The starting design was a 63-residue minibinder against the stress response regulator gls24 homolog from Lactobacillaceae.

Target sequence: MAEAMTKKELVFDNDVLEKIAGKTAQEVDGVLELKGGLFDNISNQMGVNKPEQGVSADIDEDKKTVELELDGTLEYGKDANDIFDKITRKITAAVRSMTGYTVTSIKLHVKDLLTAEEWRDQTKTDKKK

Starting binder: QPRRLDFWLVLYPDADGRPRRTIEPDPDPAIVRRTLARLARMARTNPAIRSLYEDYRKAVEAQ

Computed backbone of the complex, before any changes:
Amino acid sequence: MAEAMTKKELVFDNDVLEKIAGKTAQEVDGVLELKGGLFDNISNQMGVNKPEQGVSADIDEDKKTVELELDGTLEYGKDANDIFDKITRKITAAVRSMTGYTVTSIKLHVKDLLTAEEWRDQTKTDKKK
Amino acid sequence: QPRRLDFWLVLYPDADGRPRRTIEPDPDPAIVRRTLARLARMARTNPAIRSLYEDYRKAVEAQ
């Protein structure tokens, strides 16, 4: 069997899938930010690279599937189920389109709910001028 | 922090295009109790949270 001649495989690292999912999720109205809350407090990063999207991907290369977990702060007063539905539809479509992988689960860890005003005030405090 | 929560919204994409949503509470009963109290408080003054609170409460009861 001439298997090697017919293999057309693209292999994607976890961080590629994590970036796709994170960028896509942050475009959804009502998602204020994605971050790993535990990573912020513990600083258990093995280098200077930090998951900026707050996303963890678990790939199964044999099945070309991925399980995703996101950590996020959502806007207080918006419908969290509606936000989550939009996140999952957009991420599943983007991952399939860009990589061909199938998303088999998405988990969103809801860490915090802030009004847009509360979130904006936190960013003002960080910039202090 | 006034609205810190600890639960997961979980979804498995469906072939029919209708996602199936579930809520997974933290396995620690103390965290579950705390999250219930916080959601209940928010739901009293915020109708948008009431639906989330009911879904969370049902998930806890199903365990």

All structures and binding outcomes here are predictions drawn from modelled interfaces, not measurements.

The binder's first strand paired with a target strand, with L5, F7, L9 and L11 making backbone hydrogen bonds to target K111, V110, L108 and I106, respectively. From its second strand, R21 and E24 formed salt bridges with target D85 and K107. Its helices and their connecting loop lay against target Y76, G77, A80 and N81.

## Round 1: R21L

The predicted verdict on R21L was detrimental. The arginine had rested against target F84 while pairing with D85, and the leucine variant could not be placed reliably. Leucine keeps hydrophobic bulk but gives up reach and charge, which suggests that the salt bridge mattered.

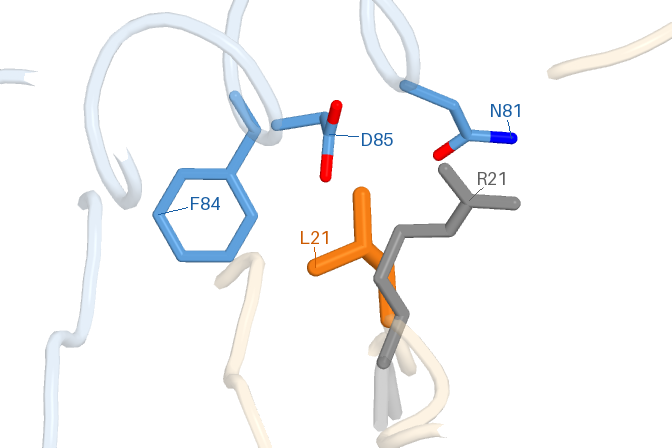
R21L beside target N81, F84 and D85, with the old side chain gray, the new one orange and target residues blue. Dashes in these pictures mark polar contacts in a single prediction; the text follows the consensus of the predictions, so the two can differ.

## Round 2: D6P and P13Q

With D6P and P13Q, modelled engagement of the target stayed about the same, and the incumbent was kept. Binder position 6 lost its hydrogen bond to target H109, while position 13 went from grazing T104 to bonding with it backbone to backbone. Contacts with target E118, E69 and G77 also disappeared. The gain may have offset the losses.

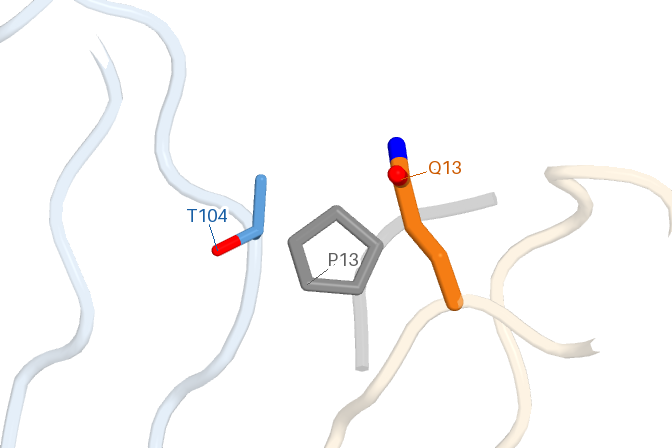
P13Q beside target T104, with the old binder laid onto the new pose.

## Round 3: R3H and L5Q

The R3H and L5Q variant was predicted to perform far worse than the incumbent. In the binder's opening loop, R3 had paired with target E118, and L5 had covered L113 while bonding to the K111 backbone. No dependable pose remained. Loss of the charge, the hydrophobic cover or both could have been responsible.

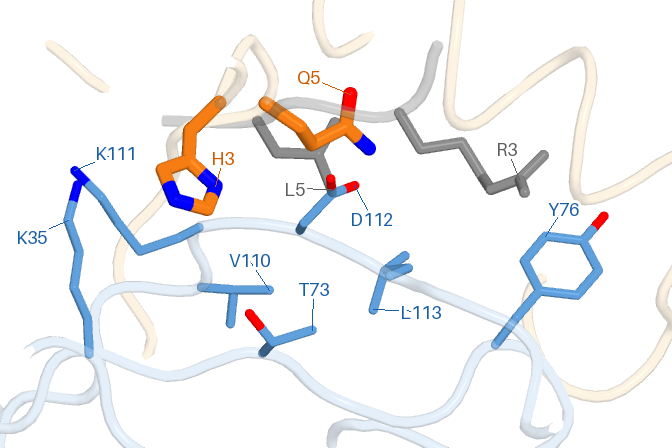
R3H and L5Q with target residues including Y76, K111, D112 and L113.

## Round 4: F7A

With F7A, the binder was expected to bind much less tightly. F7 had met target V110 through both backbone and side chain, and the variant's placement was uncertain. Alanine can make the same backbone bonds, so the missing ring was the likely cause.

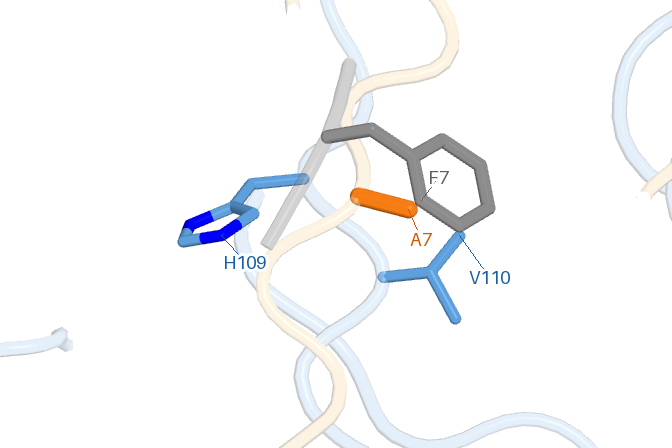
F7A beside target H109 and V110.

## Round 5: F7R and G17Q

F7R with G17Q was computed to be strongly detrimental, and no convincing complex emerged. Binder G17 had made no lasting target contact, so suspicion fell on the charge introduced where F7 had met target V110. Replacing the glycine could also have strained the binder's fold.

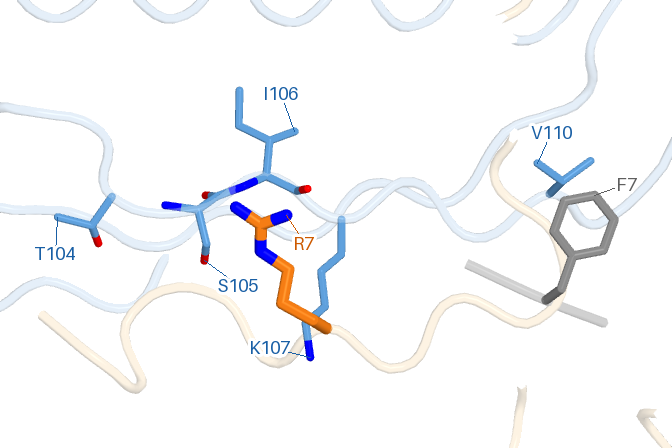
F7R laid onto the earlier design's pose, with target T104, S105, I106, K107 and V110.

## Round 6: F7Y

Predicted engagement waned with F7Y. The drop was smaller than with alanine, although this variant also lacked a trustworthy pose. Keeping a ring for target V110 probably helped, but the site appeared to have little tolerance for an added hydroxyl.

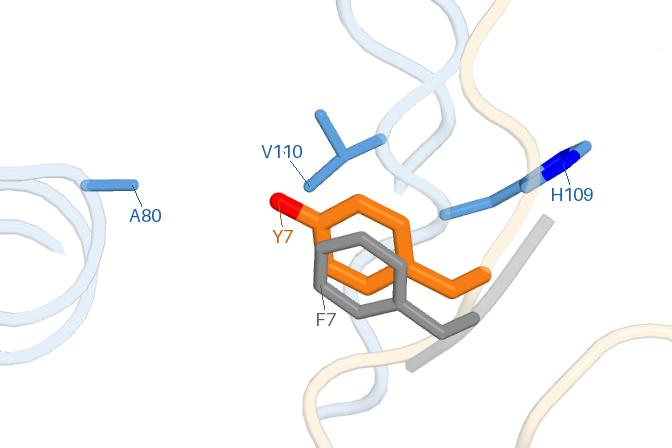
F7Y beside target A80, H109 and V110.

## Round 7: I49Q

The I49Q variant was predicted to outperform the incumbent and replaced it. On the binder's second helix, isoleucine had only brushed target Y76, G77 and L113. Glutamine settled against Y76 and hydrogen-bonded to the G77 backbone, a plausible benefit of offering an amide to a loop. Elsewhere, binder L5 and P13 gained packing against target D112 and T104, while W8 lost its hydrogen bond to target E69.

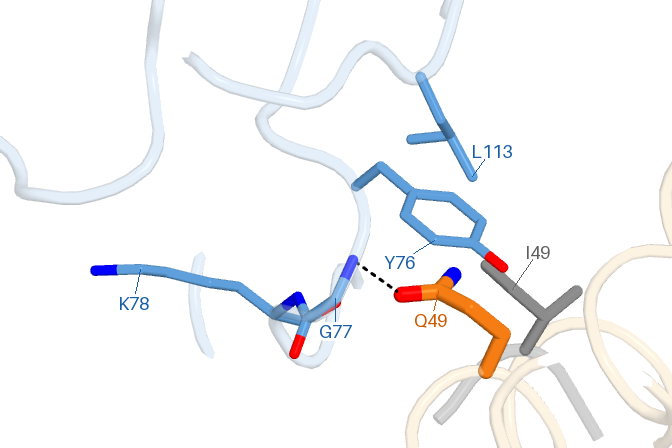
I49Q beside target Y76, G77, K78 and L113.

## Round 8: F7Q

With F7Q, much weaker binding was expected. The incumbent's ring had lain against target V110, whereas the variant had no well-defined placement. Even an uncharged polar side chain substituted poorly, supporting a need for hydrophobic bulk here.

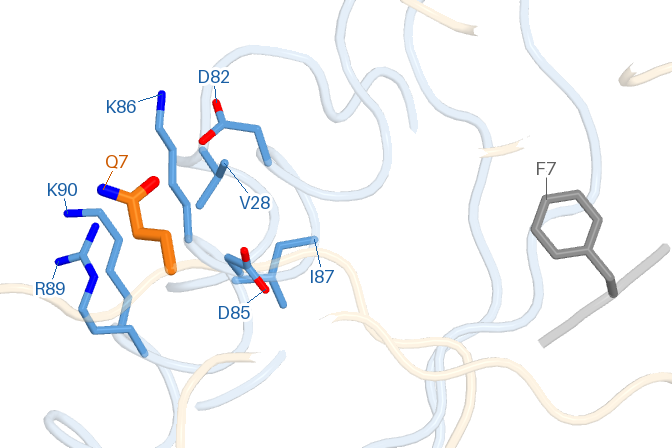
F7Q laid onto the earlier design's pose, with target residues including D82, D85, K86 and R89.

## Round 9: L5Y and N46Y

The computed verdict on L5Y with N46Y was detrimental. Binder position 5 shifted its packing from target D112 and L113 to H109 and K111, losing its backbone bond to K111. Neighbouring D6 traded its bond to target H109 for a backbone bond to V110. Binder Y46 kept the contact with target Y76 and added G77. The disturbed opening loop seemed the likelier cause, though neither edit was tested alone.

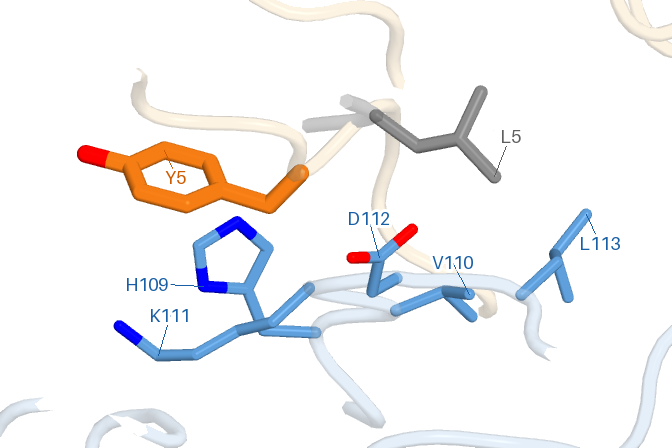
L5Y beside target H109, V110, K111, D112 and L113.

## Round 10: L5H

Modelled engagement fell sharply with L5H. Leucine's packing on target D112 and L113 and its backbone bond to K111 gave way to an uncertain pose. This edit isolated position 5 and suggested that an aliphatic side chain suits it better than a polar ring.

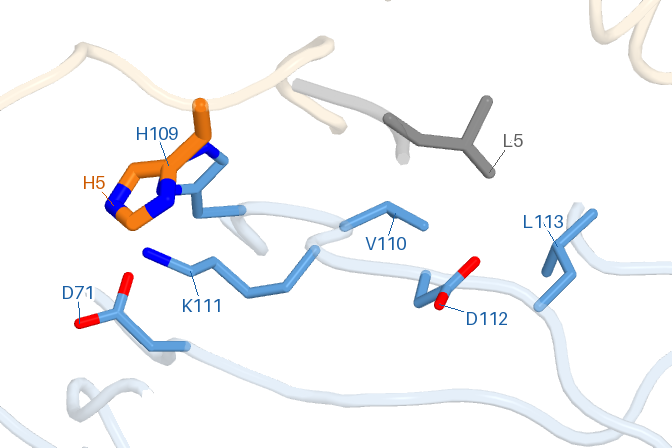
L5H laid onto the earlier design's pose, with target residues including K111, D112 and L113.

## Round 11: W8K

The W8K variant was predicted to perform worse than the incumbent. Tryptophan had spanned target K107 and H109. Lysine kept H109 and formed a salt bridge with target E69, but gave up K107. A charge pair apparently could not replace the broad face of the indole.

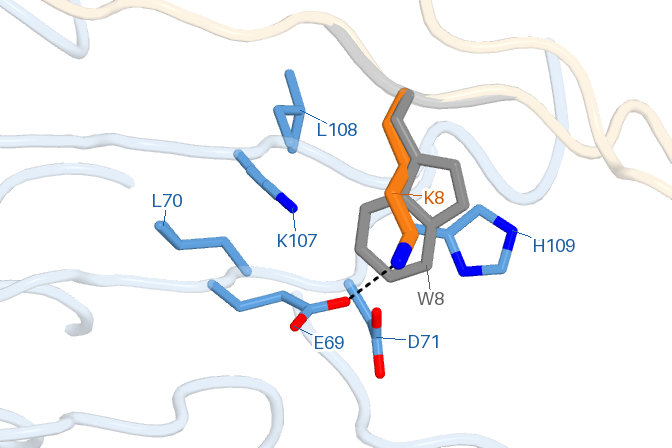
W8K with target residues including E69, K107 and H109.

## Round 12: Q49D

With Q49D, the binder was expected to bind less tightly. Aspartate only skimmed target Y76 and G77, losing glutamine's packing and its bond to the backbone. A new hydrogen bond from binder N46 to target Y76 did not compensate. Aspartate's shorter reach and lack of a side-chain donor could each explain the loss.

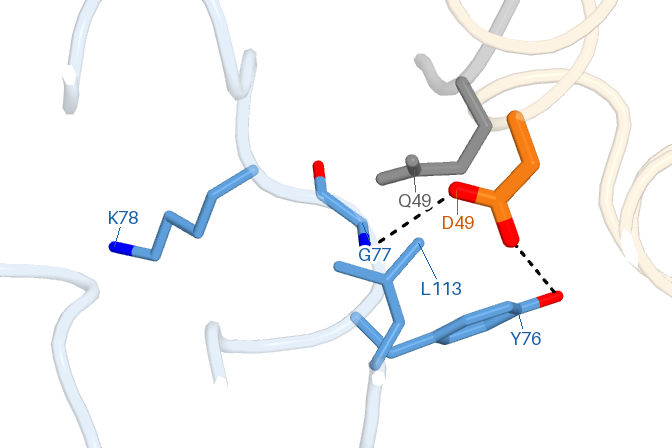
Q49D beside target Y76, G77, K78 and L113.

## Round 13: L9F

L9F was predicted to be inconsequential and was not carried forward. Phenylalanine preserved leucine's contacts with target F84, L108 and V110, including the backbone bond to L108, and also reached A80 and N81. The site evidently had room for a larger hydrophobe without rewarding it.

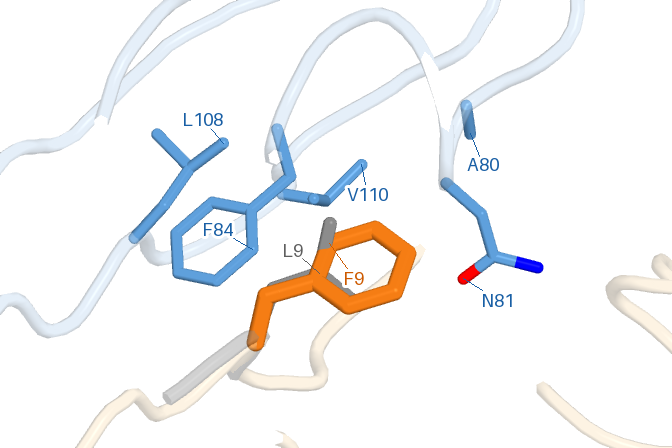
L9F beside target A80, N81, F84, L108 and V110.

## Round 14: D6P

Computed engagement weakened with D6P alone. Proline leaned on target H109 where aspartate had hydrogen-bonded to it, and binder Q49 lost its bond to target G77. The neutral result in round 2 might have reflected compensation by P13Q, but that variant also lacked I49Q, so the comparison was inexact.

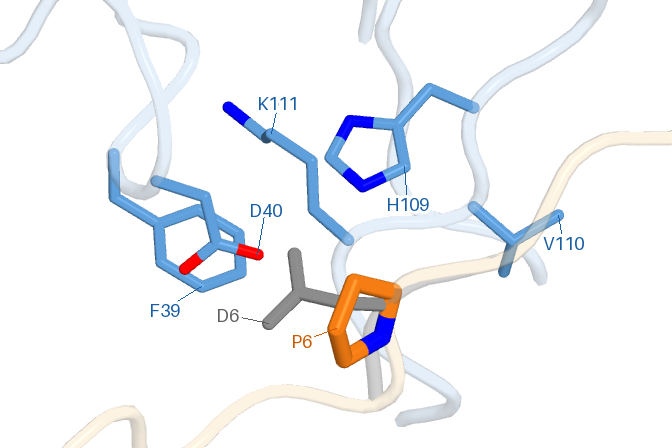
D6P with target F39, D40, H109, V110 and K111.

## Round 15: L9Y and R21Y

The L9Y and R21Y variant fared far worse than the incumbent in prediction, with no reliable bound arrangement. Binder L9 had sat among target F84, L108 and V110, and binder R21 had contacted N81, F84 and D85. Since phenylalanine fitted at position 9, a buried hydroxyl was one plausible cost. Removing the charge that paired with D85 was another.

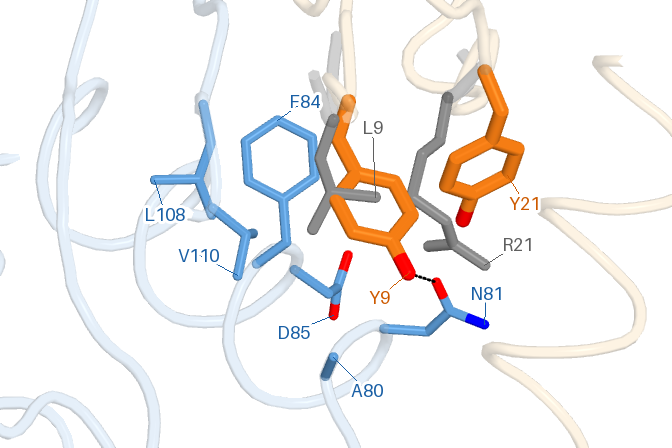
L9Y and R21Y beside target A80, N81, F84, D85, L108 and V110.

## Round 16: Q1S and Y12R

With Q1S and Y12R, the binder was expected to bind much more tightly, and both edits joined I49Q in the incumbent. Neither residue at position 1 held a steady target contact. Position 12 exchanged packing on target S105 for a positive charge near K107, ordinarily a repulsive arrangement. Binder P13 and R21 also lost packing on target T104 and N81. The contacts did not explain the gain, and neither edit could be credited alone.

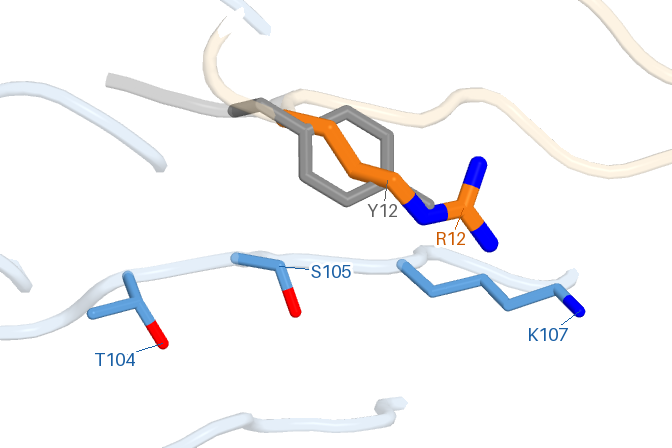
Y12R beside target T104, S105 and K107.

## Round 17: T35D

The predicted verdict on T35D was beneficial, and it entered the incumbent. This position on the binder's first helix had no persistent target contact before or after. Elsewhere, binder S1 gained a hydrogen bond to target D112, and binder R3 gained packing on Y76 and a backbone bond to L113. Binder R4 no longer sat near the like charge of target K111, while target D112 lost its packing with binder L5 and a salt bridge with binder R38. The new charge may have acted indirectly by resettling the opening loop.

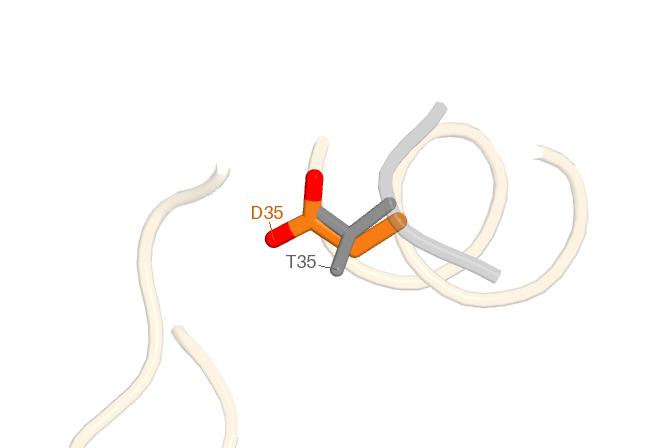
T35D, with no target residue close enough to be drawn.

## Round 18: D55S

Modelled engagement was essentially unchanged by D55S, so the incumbent stood. Both aspartate and serine hydrogen-bonded to target N81, suggesting that this spot on the binder's second helix did not need a negative charge.

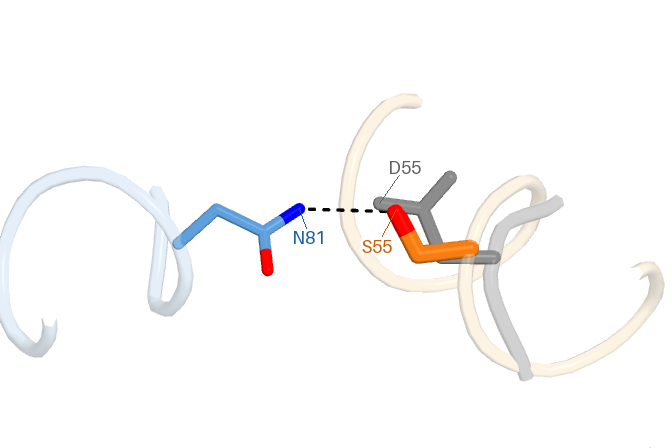
D55S beside target N81.

## Round 19: L11S

The L11S variant was predicted to fall short of the incumbent. Serine retained the backbone bond to target I106 and contact with F84, but no longer reached T88. Binder W8 also lost packing on target L108, while binder P13 and S51 gained contacts with T104 and D79. Reduced hydrophobic cover of the target helix probably outweighed those additions.

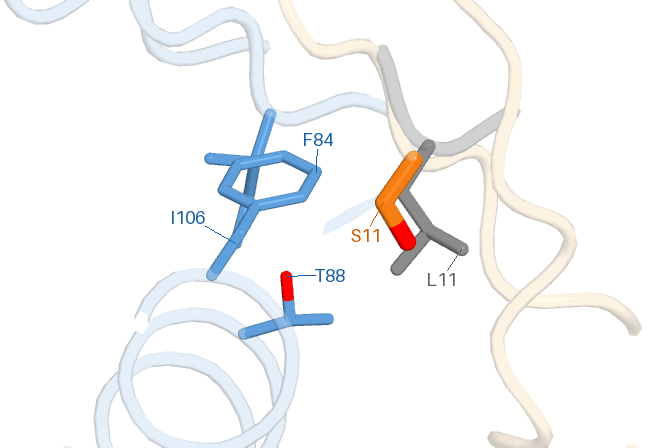
L11S beside target F84, T88 and I106.

## The resulting design

The best design overall came from round 17 and carried Q1S, Y12R, T35D and I49Q. It was predicted to bind far better than the start, with a confidently modelled interface.

Final binder: SPRRLDFWLVLRPDADGRPRRTIEPDPDPAIVRRDLARLARMARTNPAQRSLYEDYRKAVEAQ

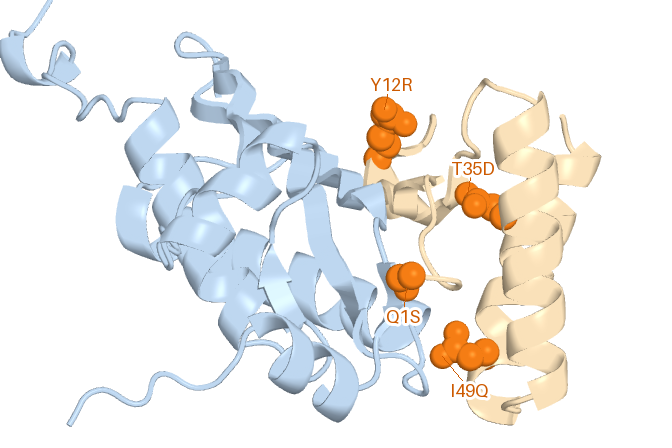
The whole final complex, with the target pale blue, the binder pale orange and side chains that differ from the start as orange spheres.

## What the target wants

The predictions favored a binder strand paired along target I106 to K111 and backed by hydrophobic side chains. On the binder, that meant leucine at position 5 against target L113, phenylalanine at 7 against V110, tryptophan at 8 across K107 and H109, leucine or phenylalanine at 9 near F84, and leucine at 11 reaching T88.

Around that core, they favored well-placed polar groups: binder D6 bonding to target H109, binder R21 pairing with D85, and binder Q49 reaching the G77 backbone. Either aspartate or serine served at position 55. Binder S1 and R12 were favored as a pair, as was D35, although the reasons remained uncertain.

The predictions argued most strongly against small or polar replacements for binder F7 and histidine in place of L5. They also disfavored shrinking L11, removing the charge of R21, putting aspartate at 49 or proline alone at 6, and trading the W8 ring for a salt bridge.